Binding an acidic helix and its neighbouring loops on VapC

A lone cysteine, at the end of an acidic stretch of helix, marked the site addressed here on the ribonuclease VapC from Verrucomicrobiota. Beyond it ran a largely hydrophobic loop. The binder was a helical miniprotein of 88 residues. Every structure and binding effect described here was computed, and none was measured.

Target sequence: MILIDSCIYIEHLRAGRDPAQVFAPYAQRHDLATCGVIRCEVIRGMRTPKARRALADYMDCLLYIPTLNNVWEAAEEVLWQTDRAGFKIPVTDAIIAVCAMKAGGAVLTKDKHFKAIPGLRVFEEFPG

Starting binder: MSEEEKIEALKKIADRLINLVARYLGEEKGKFYRRQARKAFRTSKNYAEARRRIRHLIMRANLLADELSPKNSKESKKELKKLLEEAN

A model of the two together, with the target as the first chain:
Amino acid sequence: MILIDSCIYIEHLRAGRDPAQVFAPYAQRHDLATCGVIRCEVIRGMRTPKARRALADYMDCLLYIPTLNNVWEAAEEVLWQTDRAGFKIPVTDAIIAVCAMKAGGAVLTKDKHFKAIPGLRVFEEFPG
Amino acid sequence: MSEEEKIEALKKIADRLINLVARYLGEEKGKFYRRQARKAFRTSKNYAEARRRIRHLIMRANLLADELSPKNSKESKKELKKLLEEAN
């Protein structure tokens, strides 16, 4: 399974590409996922109610990874450890990373902050 | 099996999922899963898409079971795993 980070959606949207169409070939081979932070970050950028509804409807097709208390607790530990290792990581990136790891998946992102998180599989392009 | 027969079997799996969610995770979550399953069947173009969406609902329920129903997580996860295999 692959948790698709906000920056991937935003990059395609800015280029005039529909994320639903771009991601469709990979949905046959992978469980594509989302979470609360990613939905918030992506949907807030929709300029019309129609565009917002269309994107939300697409994201409703994805595996939703809930941000439960155990995600917050693990993110707290990740952030403390990465700070001690000299890496400043946004809280939202830690939440996304923990969501992916608890679901046994990887993160698709171009954000280099994720590389500092131990045990996280990170892809910059869809695999295979 | 015909596509119609596959869809009907999947609807039965979704009904069992909804009942499991209501029993282990609460009635309000059961109502939410019923709405999501209905949307999945209404908006999916074919069996493969509907199957993927119902399987995603089962997987989501499994992720919830440990946190929201810790007393019953082993039992609920066992039943959810069975549903996921049946929806394979």

The binder's third helix lay along the target's C61 and the loop from L62 to L68, also reaching D31 on another loop. Its second helix faced the target's D57 and D60. Each candidate was made from the best design so far, the parent, and compared with it.

1. The first swap was H to M at position 56, in the binder's third helix. The histidine had hydrogen-bonded to the target's D31 and the backbone of C61 and L63, while packing against L62 and L63. The candidate ranked far worse than the parent, and no reliable binding pose emerged. Methionine is hydrophobic but cannot donate a side-chain hydrogen bond, so it probably left those polar groups without a partner.

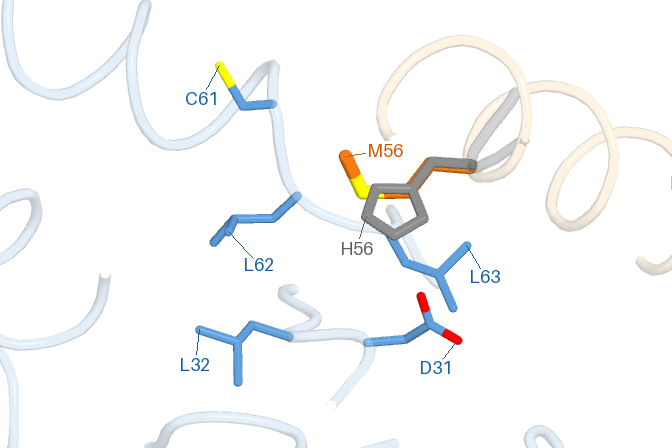
H to M at position 56, laid onto the parent's pose near target D31, C61, L62 and L63, with the old side chain gray, the new one orange and target residues blue. The close-ups each come from a single predicted structure, whose polar contacts are dashed; the text counts only contacts that most of the models share.

2. Two swaps came together in the third helix, R to K at position 60 and L to R at position 64. The arginine had rested against the target's Y64, and the leucine against P66 and L68. This pair underperformed badly in silico and could not be placed with confidence. Lysine lacks arginine's flat end, and a bulky cation may sit poorly on a hydrophobic loop, but either swap could have been responsible.

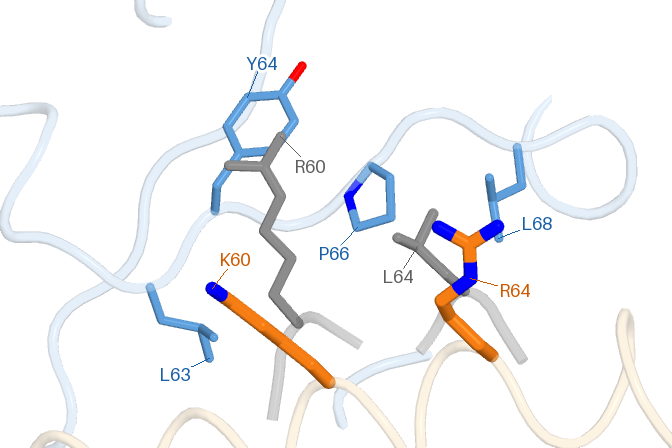
R to K at position 60 and L to R at position 64, beside target Y64, P66 and L68.

3. Next came L to V at binder position 63, where leucine had packed against the target's I65, P66 and A103. The result ranked far below the parent. Valine kept only the contact with P66. Being shorter, and branched close to the backbone, it probably could not reach across this hydrophobic patch, and it is also less comfortable in a helix.

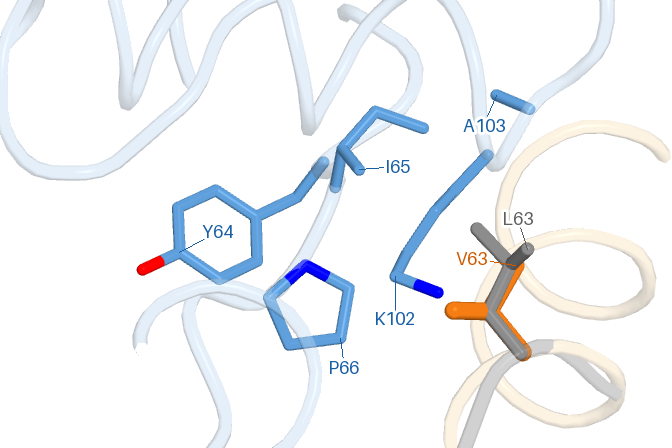
L to V at position 63, with target I65, P66 and A103.

4. The swap H to N at position 56 replaced the binder's ring that linked the target's D31 with its C61 to L63 segment. In silico, the candidate underperformed by a wide margin. Asparagine still packed against the target's L62 and L63 and bonded to the C61 backbone, but the bonds to D31 and the L63 backbone were gone. A small polar group was apparently not enough to span the two loops.

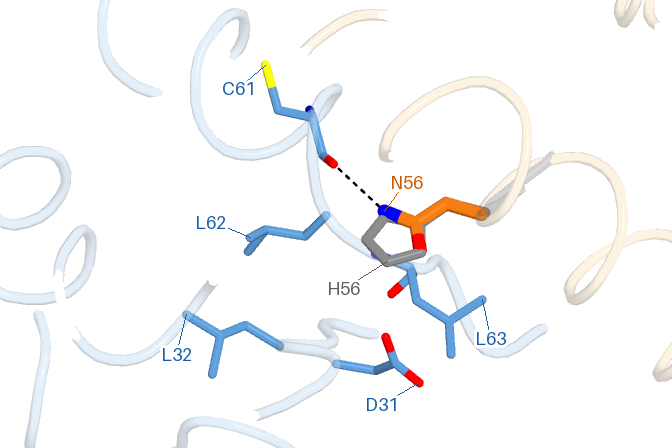
H to N at position 56, among target D31, C61, L62 and L63.

5. In the binder's second helix, the swap was Q to R at position 36, where glutamine had made no lasting contact with the target. This candidate outperformed the parent in silico and took its place. The arginine lay against the target's D60 and formed a salt bridge with it. The likely benefit was a second positive charge, alongside the binder's K39, facing the acidic helix.

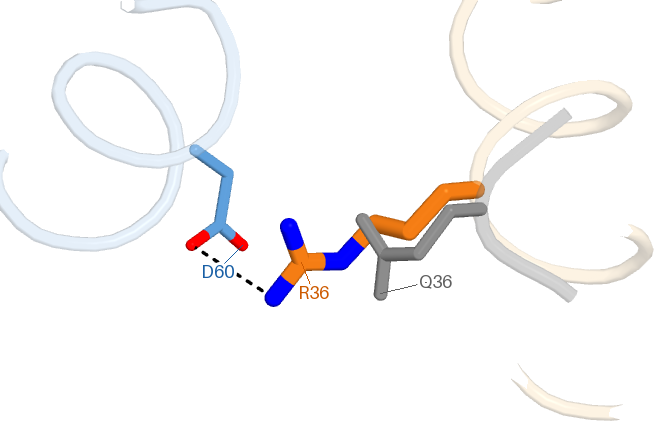
Q to R at position 36, next to target D60.

6. The next candidate carried H to Y at position 56, exchanging the histidine that bonded to the target's D31 and nearby backbone. It ranked about level with the parent, which was retained. Tyrosine hydrogen-bonded to D31 and packed against the target's D31, L62 and L63, without the backbone bonds. Elsewhere, the binder's M59 lost touch with D31, and its E67 gained a bond to the target's N69 backbone. A ring that could reach D31 with a hydrogen bond seemed to be what histidine and tyrosine offered and methionine and asparagine lacked.

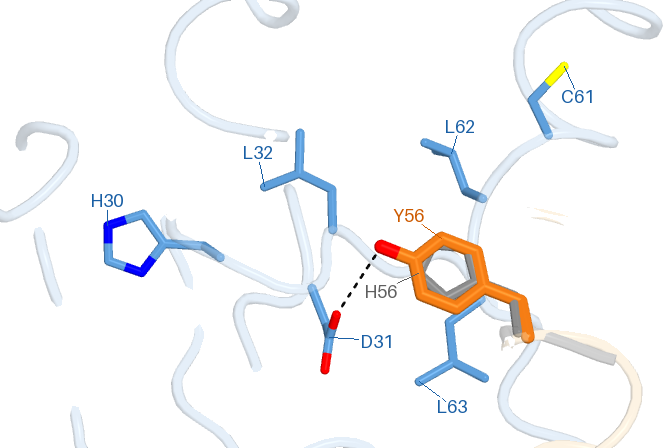
H to Y at position 56, with target D31, C61, L62 and L63.

7. Here R to K at position 16 accompanied H to Y at position 56. The arginine, in the binder's first helix, had no steady target partner, while the histidine bridged the target's two loops. Together they ranked better, and both passed into the new parent. Tyrosine made the same contacts as before, the binder's M59 again left D31, and K16 stayed clear of the target. Since tyrosine alone had been neutral, the lysine presumably helped, though the contacts did not show how.

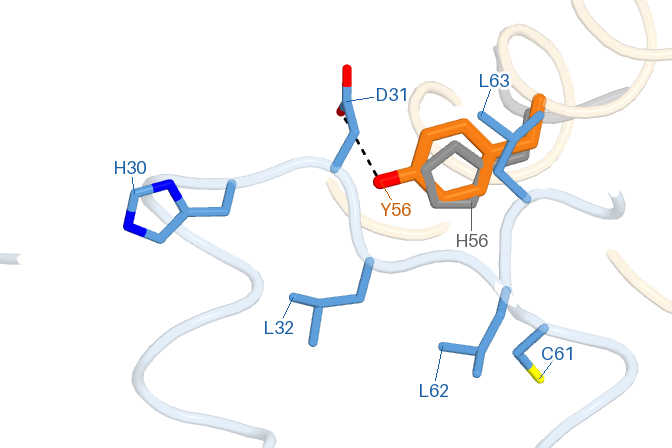
H to Y at position 56, shown against target D31, L32, L62 and L63.

8. This candidate combined K to R at position 39 with L to V at position 63. The lysine had formed salt bridges with the target's D57 and D60, and the leucine had covered I65 and P66. It ranked much worse, with no trustworthy pose. Valine had already been costly by itself and may account for the loss, so little could be concluded about arginine at position 39.

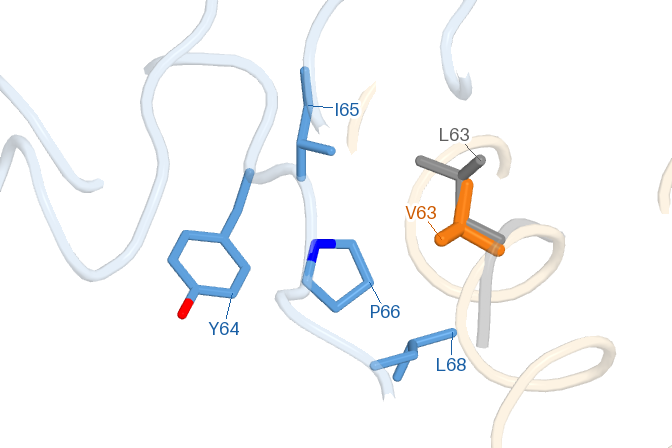
L to V at position 63, laid onto the parent's pose by target I65 and P66.

9. A single swap, R to Q at position 53, altered the third-helix residue that packed against the target's C61. The candidate underperformed the parent in silico. Glutamine preserved that contact, but the binder's L63 slipped off the target's I65. A small shift of the helix, or the loss of positive charge near the acidic patch, might have been the cause.

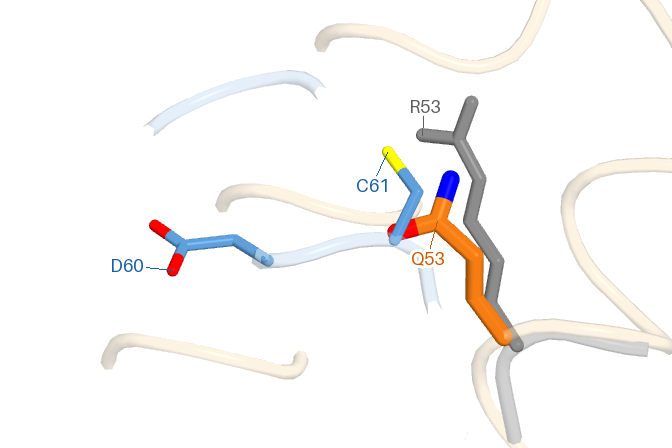
R to Q at position 53, near target D60 and C61.

10. Further along that helix, L to A at position 63 was paired with E to P at position 67. The leucine had touched the target's I65 and P66, and the glutamate L68. The pair ranked far worse and yielded no dependable pose. Alanine removes most of a hydrophobic contact and proline breaks helical hydrogen bonding, so either could have done the damage.

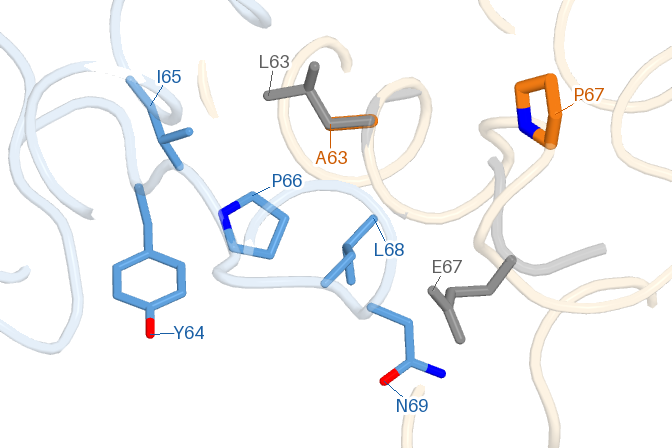
L to A at position 63 and E to P at position 67, laid onto the parent's pose along target I65, P66 and L68.

11. The swaps K to Q at position 39 and R to G at position 53 replaced the binder's lysine on target D57 and D60 and its arginine on C61. In silico, this candidate fell far short of the parent. Neither new residue held a steady contact with the target. Lost salt bridges, lost packing and a helix loosened by glycine were all plausible causes, and they could not be separated.

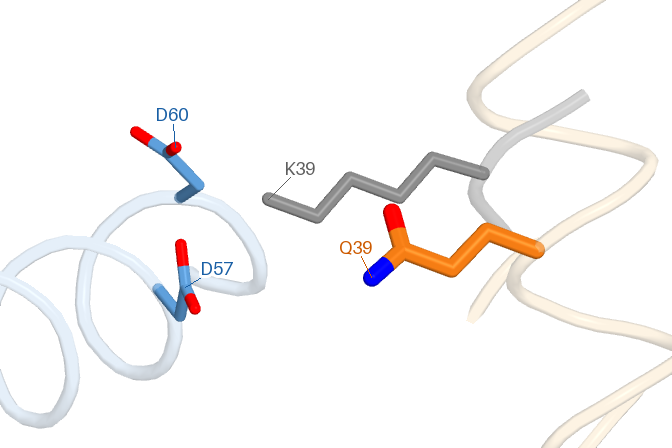
K to Q at position 39, opposite target D57 and D60.

12. Three swaps arrived together: R to Q at position 53, L to E at position 64 and S to A at position 76. The arginine had touched the target's C61 and the leucine P66, while the serine, in the fourth helix, had no steady target contact. The candidate ranked better, and all three were carried forward. Q53 and E64 kept their predecessors' partners, and A76 gained none, so the contacts left the gain unexplained. Glutamine alone had hurt, which pointed to the other swaps or the combination. Alanine may, for instance, have steadied its helix.

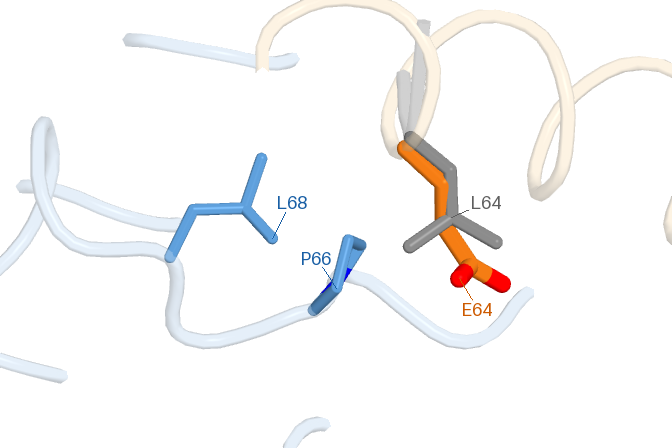
L to E at position 64, beside target P66 and L68.

13. The next set, all in the third helix, was R to M at position 52, R to N at position 60 and L to S at position 63. The binder's R52 had only grazed the target's A27 and Q28, its R60 had lain against Y64, and its L63 against I65 and P66. This set underperformed severely in silico, and its pose was uncertain. Small polar residues probably gave up too much packing along the loop, although no single swap could be blamed.

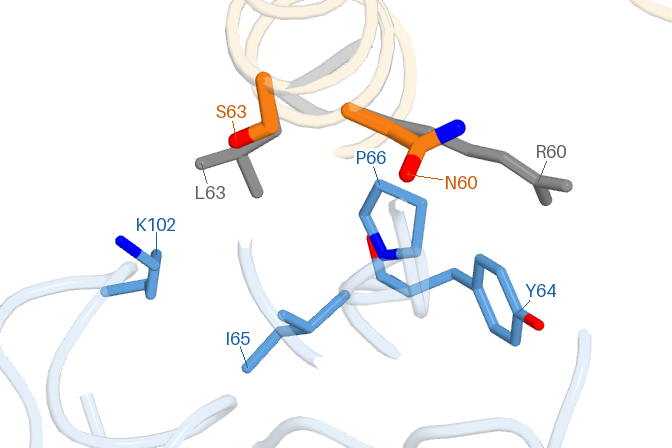
R to N at position 60 and L to S at position 63, laid onto the parent's pose near target Y64, I65 and P66.

14. The swap E to D at position 67 shortened the binder's side chain resting on the target's L68. The ranking was essentially unchanged, and the parent stayed. Aspartate still packed against L68, suggesting that the exact length of this acidic residue mattered little.

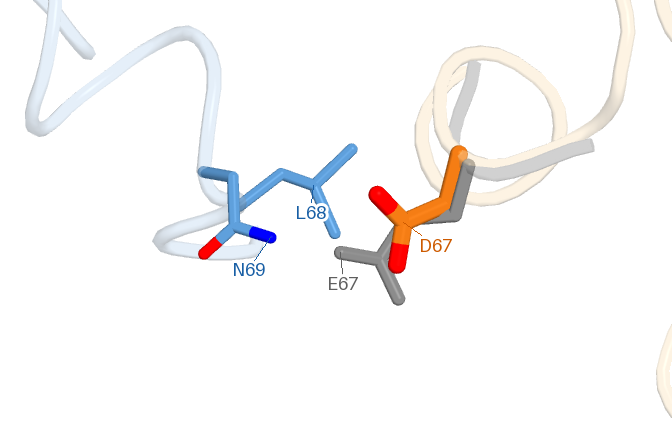
E to D at position 67, with target L68 and N69.

15. Another candidate carried Q to W at position 53, M to K at position 59 and R to I at position 60. The old residues had packed against the target's C61, L63 and Y64, respectively. It ranked well below the parent, a large loss, with no convincing pose. Tryptophan might have crowded the cysteine, lysine brought a charge to a hydrophobic contact, and isoleucine lacked arginine's reach. Their separate costs remained unknown.

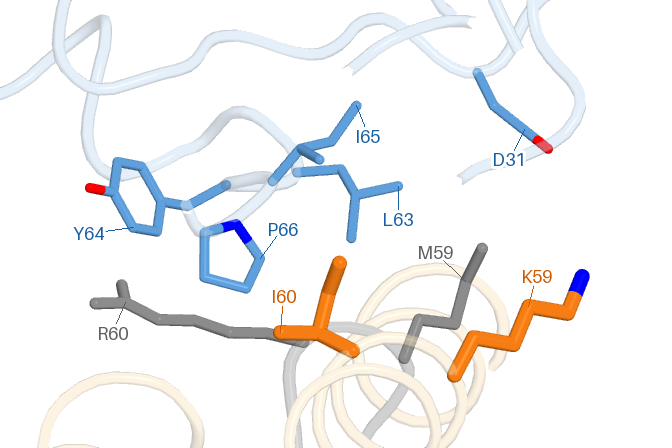
M to K at position 59 and R to I at position 60, facing target D31, L63 and Y64.

16. Two reversions, Y to H at position 56 and E to L at position 64, came with K to E at position 78 in the fourth helix. The tyrosine had engaged the target's D31, L62 and L63, the glutamate had touched P66, and the lysine had no steady target contact. The candidate ranked on a par with the parent and was not adopted. Histidine kept tyrosine's partners and restored the bonds to the target's C61 and L63 backbone, leucine touched P66, and E78 stayed away. The binder's R52 also packed against the target's A27 and bonded to its backbone, and M59 returned to D31. These extra contacts brought no net gain, consistent with either ring serving at position 56.

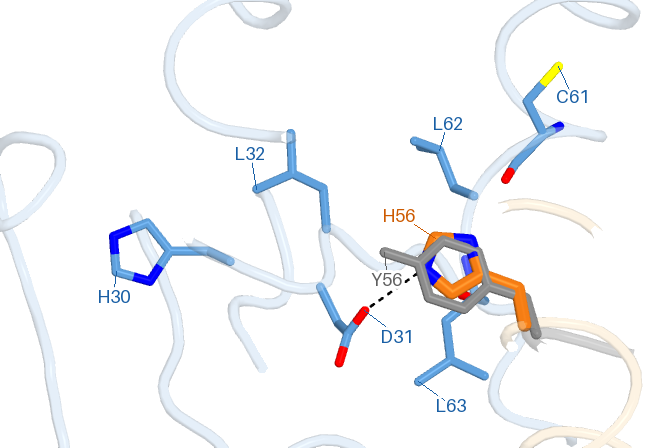
Y to H at position 56, among target D31, C61, L62 and L63.

17. The swap E to K at position 67 reversed the charge of the binder's residue on the target's L68. In silico it underperformed heavily, and no reliable pose was found. With aspartate tolerated, charge looked more important than length. The binder's glutamate had no salt bridge to the target, however, so the contacts did not reveal why.

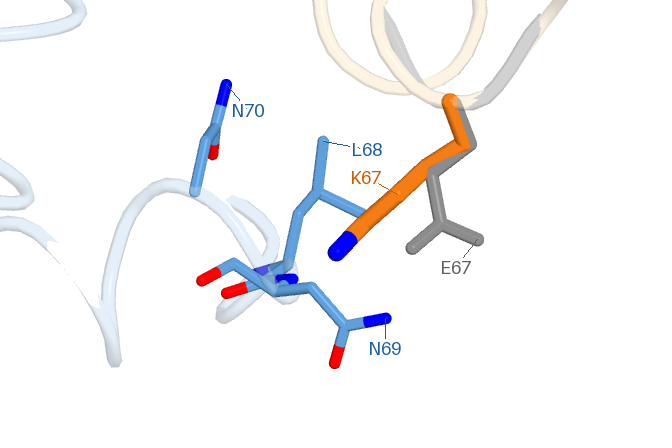
E to K at position 67, laid onto the parent's pose near target L68, N69 and N70.

The best design overall was candidate 12, which ranked far better than the start and had a confidently predicted interface. It carried K16, R36, Q53, Y56, E64 and A76 as its changes.

Final binder: MSEEEKIEALKKIADKLINLVARYLGEEKGKFYRRRARKAFRTSKNYAEARRQIRYLIMRANLEADELSPKNSKEAKKELKKLLEEAN

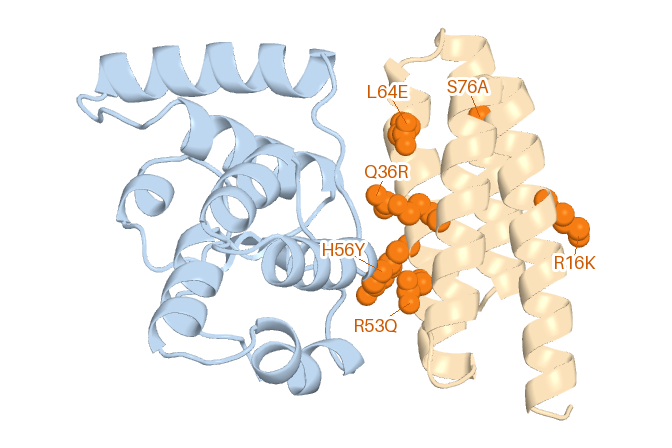
The final complex, with the target pale blue, the binder pale orange and side chains that differ from the start as orange spheres.

The predictions favored a binder that met the target's D57 and D60 with positive side chains, arginine at position 36 and lysine at 39. At binder position 56 they favored histidine or tyrosine, a ring able to hydrogen-bond to the target's D31 while packing against L62 and L63. Position 63 called for leucine's reach over the target's I65 and P66, and position 67 for an acidic residue beside L68.

The binder's M59 and R60, on the target's L63 and Y64, looked worth keeping, though they were only changed alongside other swaps. Its D66, bonded to the target's N70 in the final model, went untested. Position 64 accommodated leucine or glutamate against P66, while glutamine at 53, on C61, fared well only in combination.

The predictions argued against methionine or asparagine at binder position 56, smaller residues at 63 and lysine at 67. On evidence from combined swaps, they also counselled against removing the charge at 39 or putting glycine or proline into the third helix.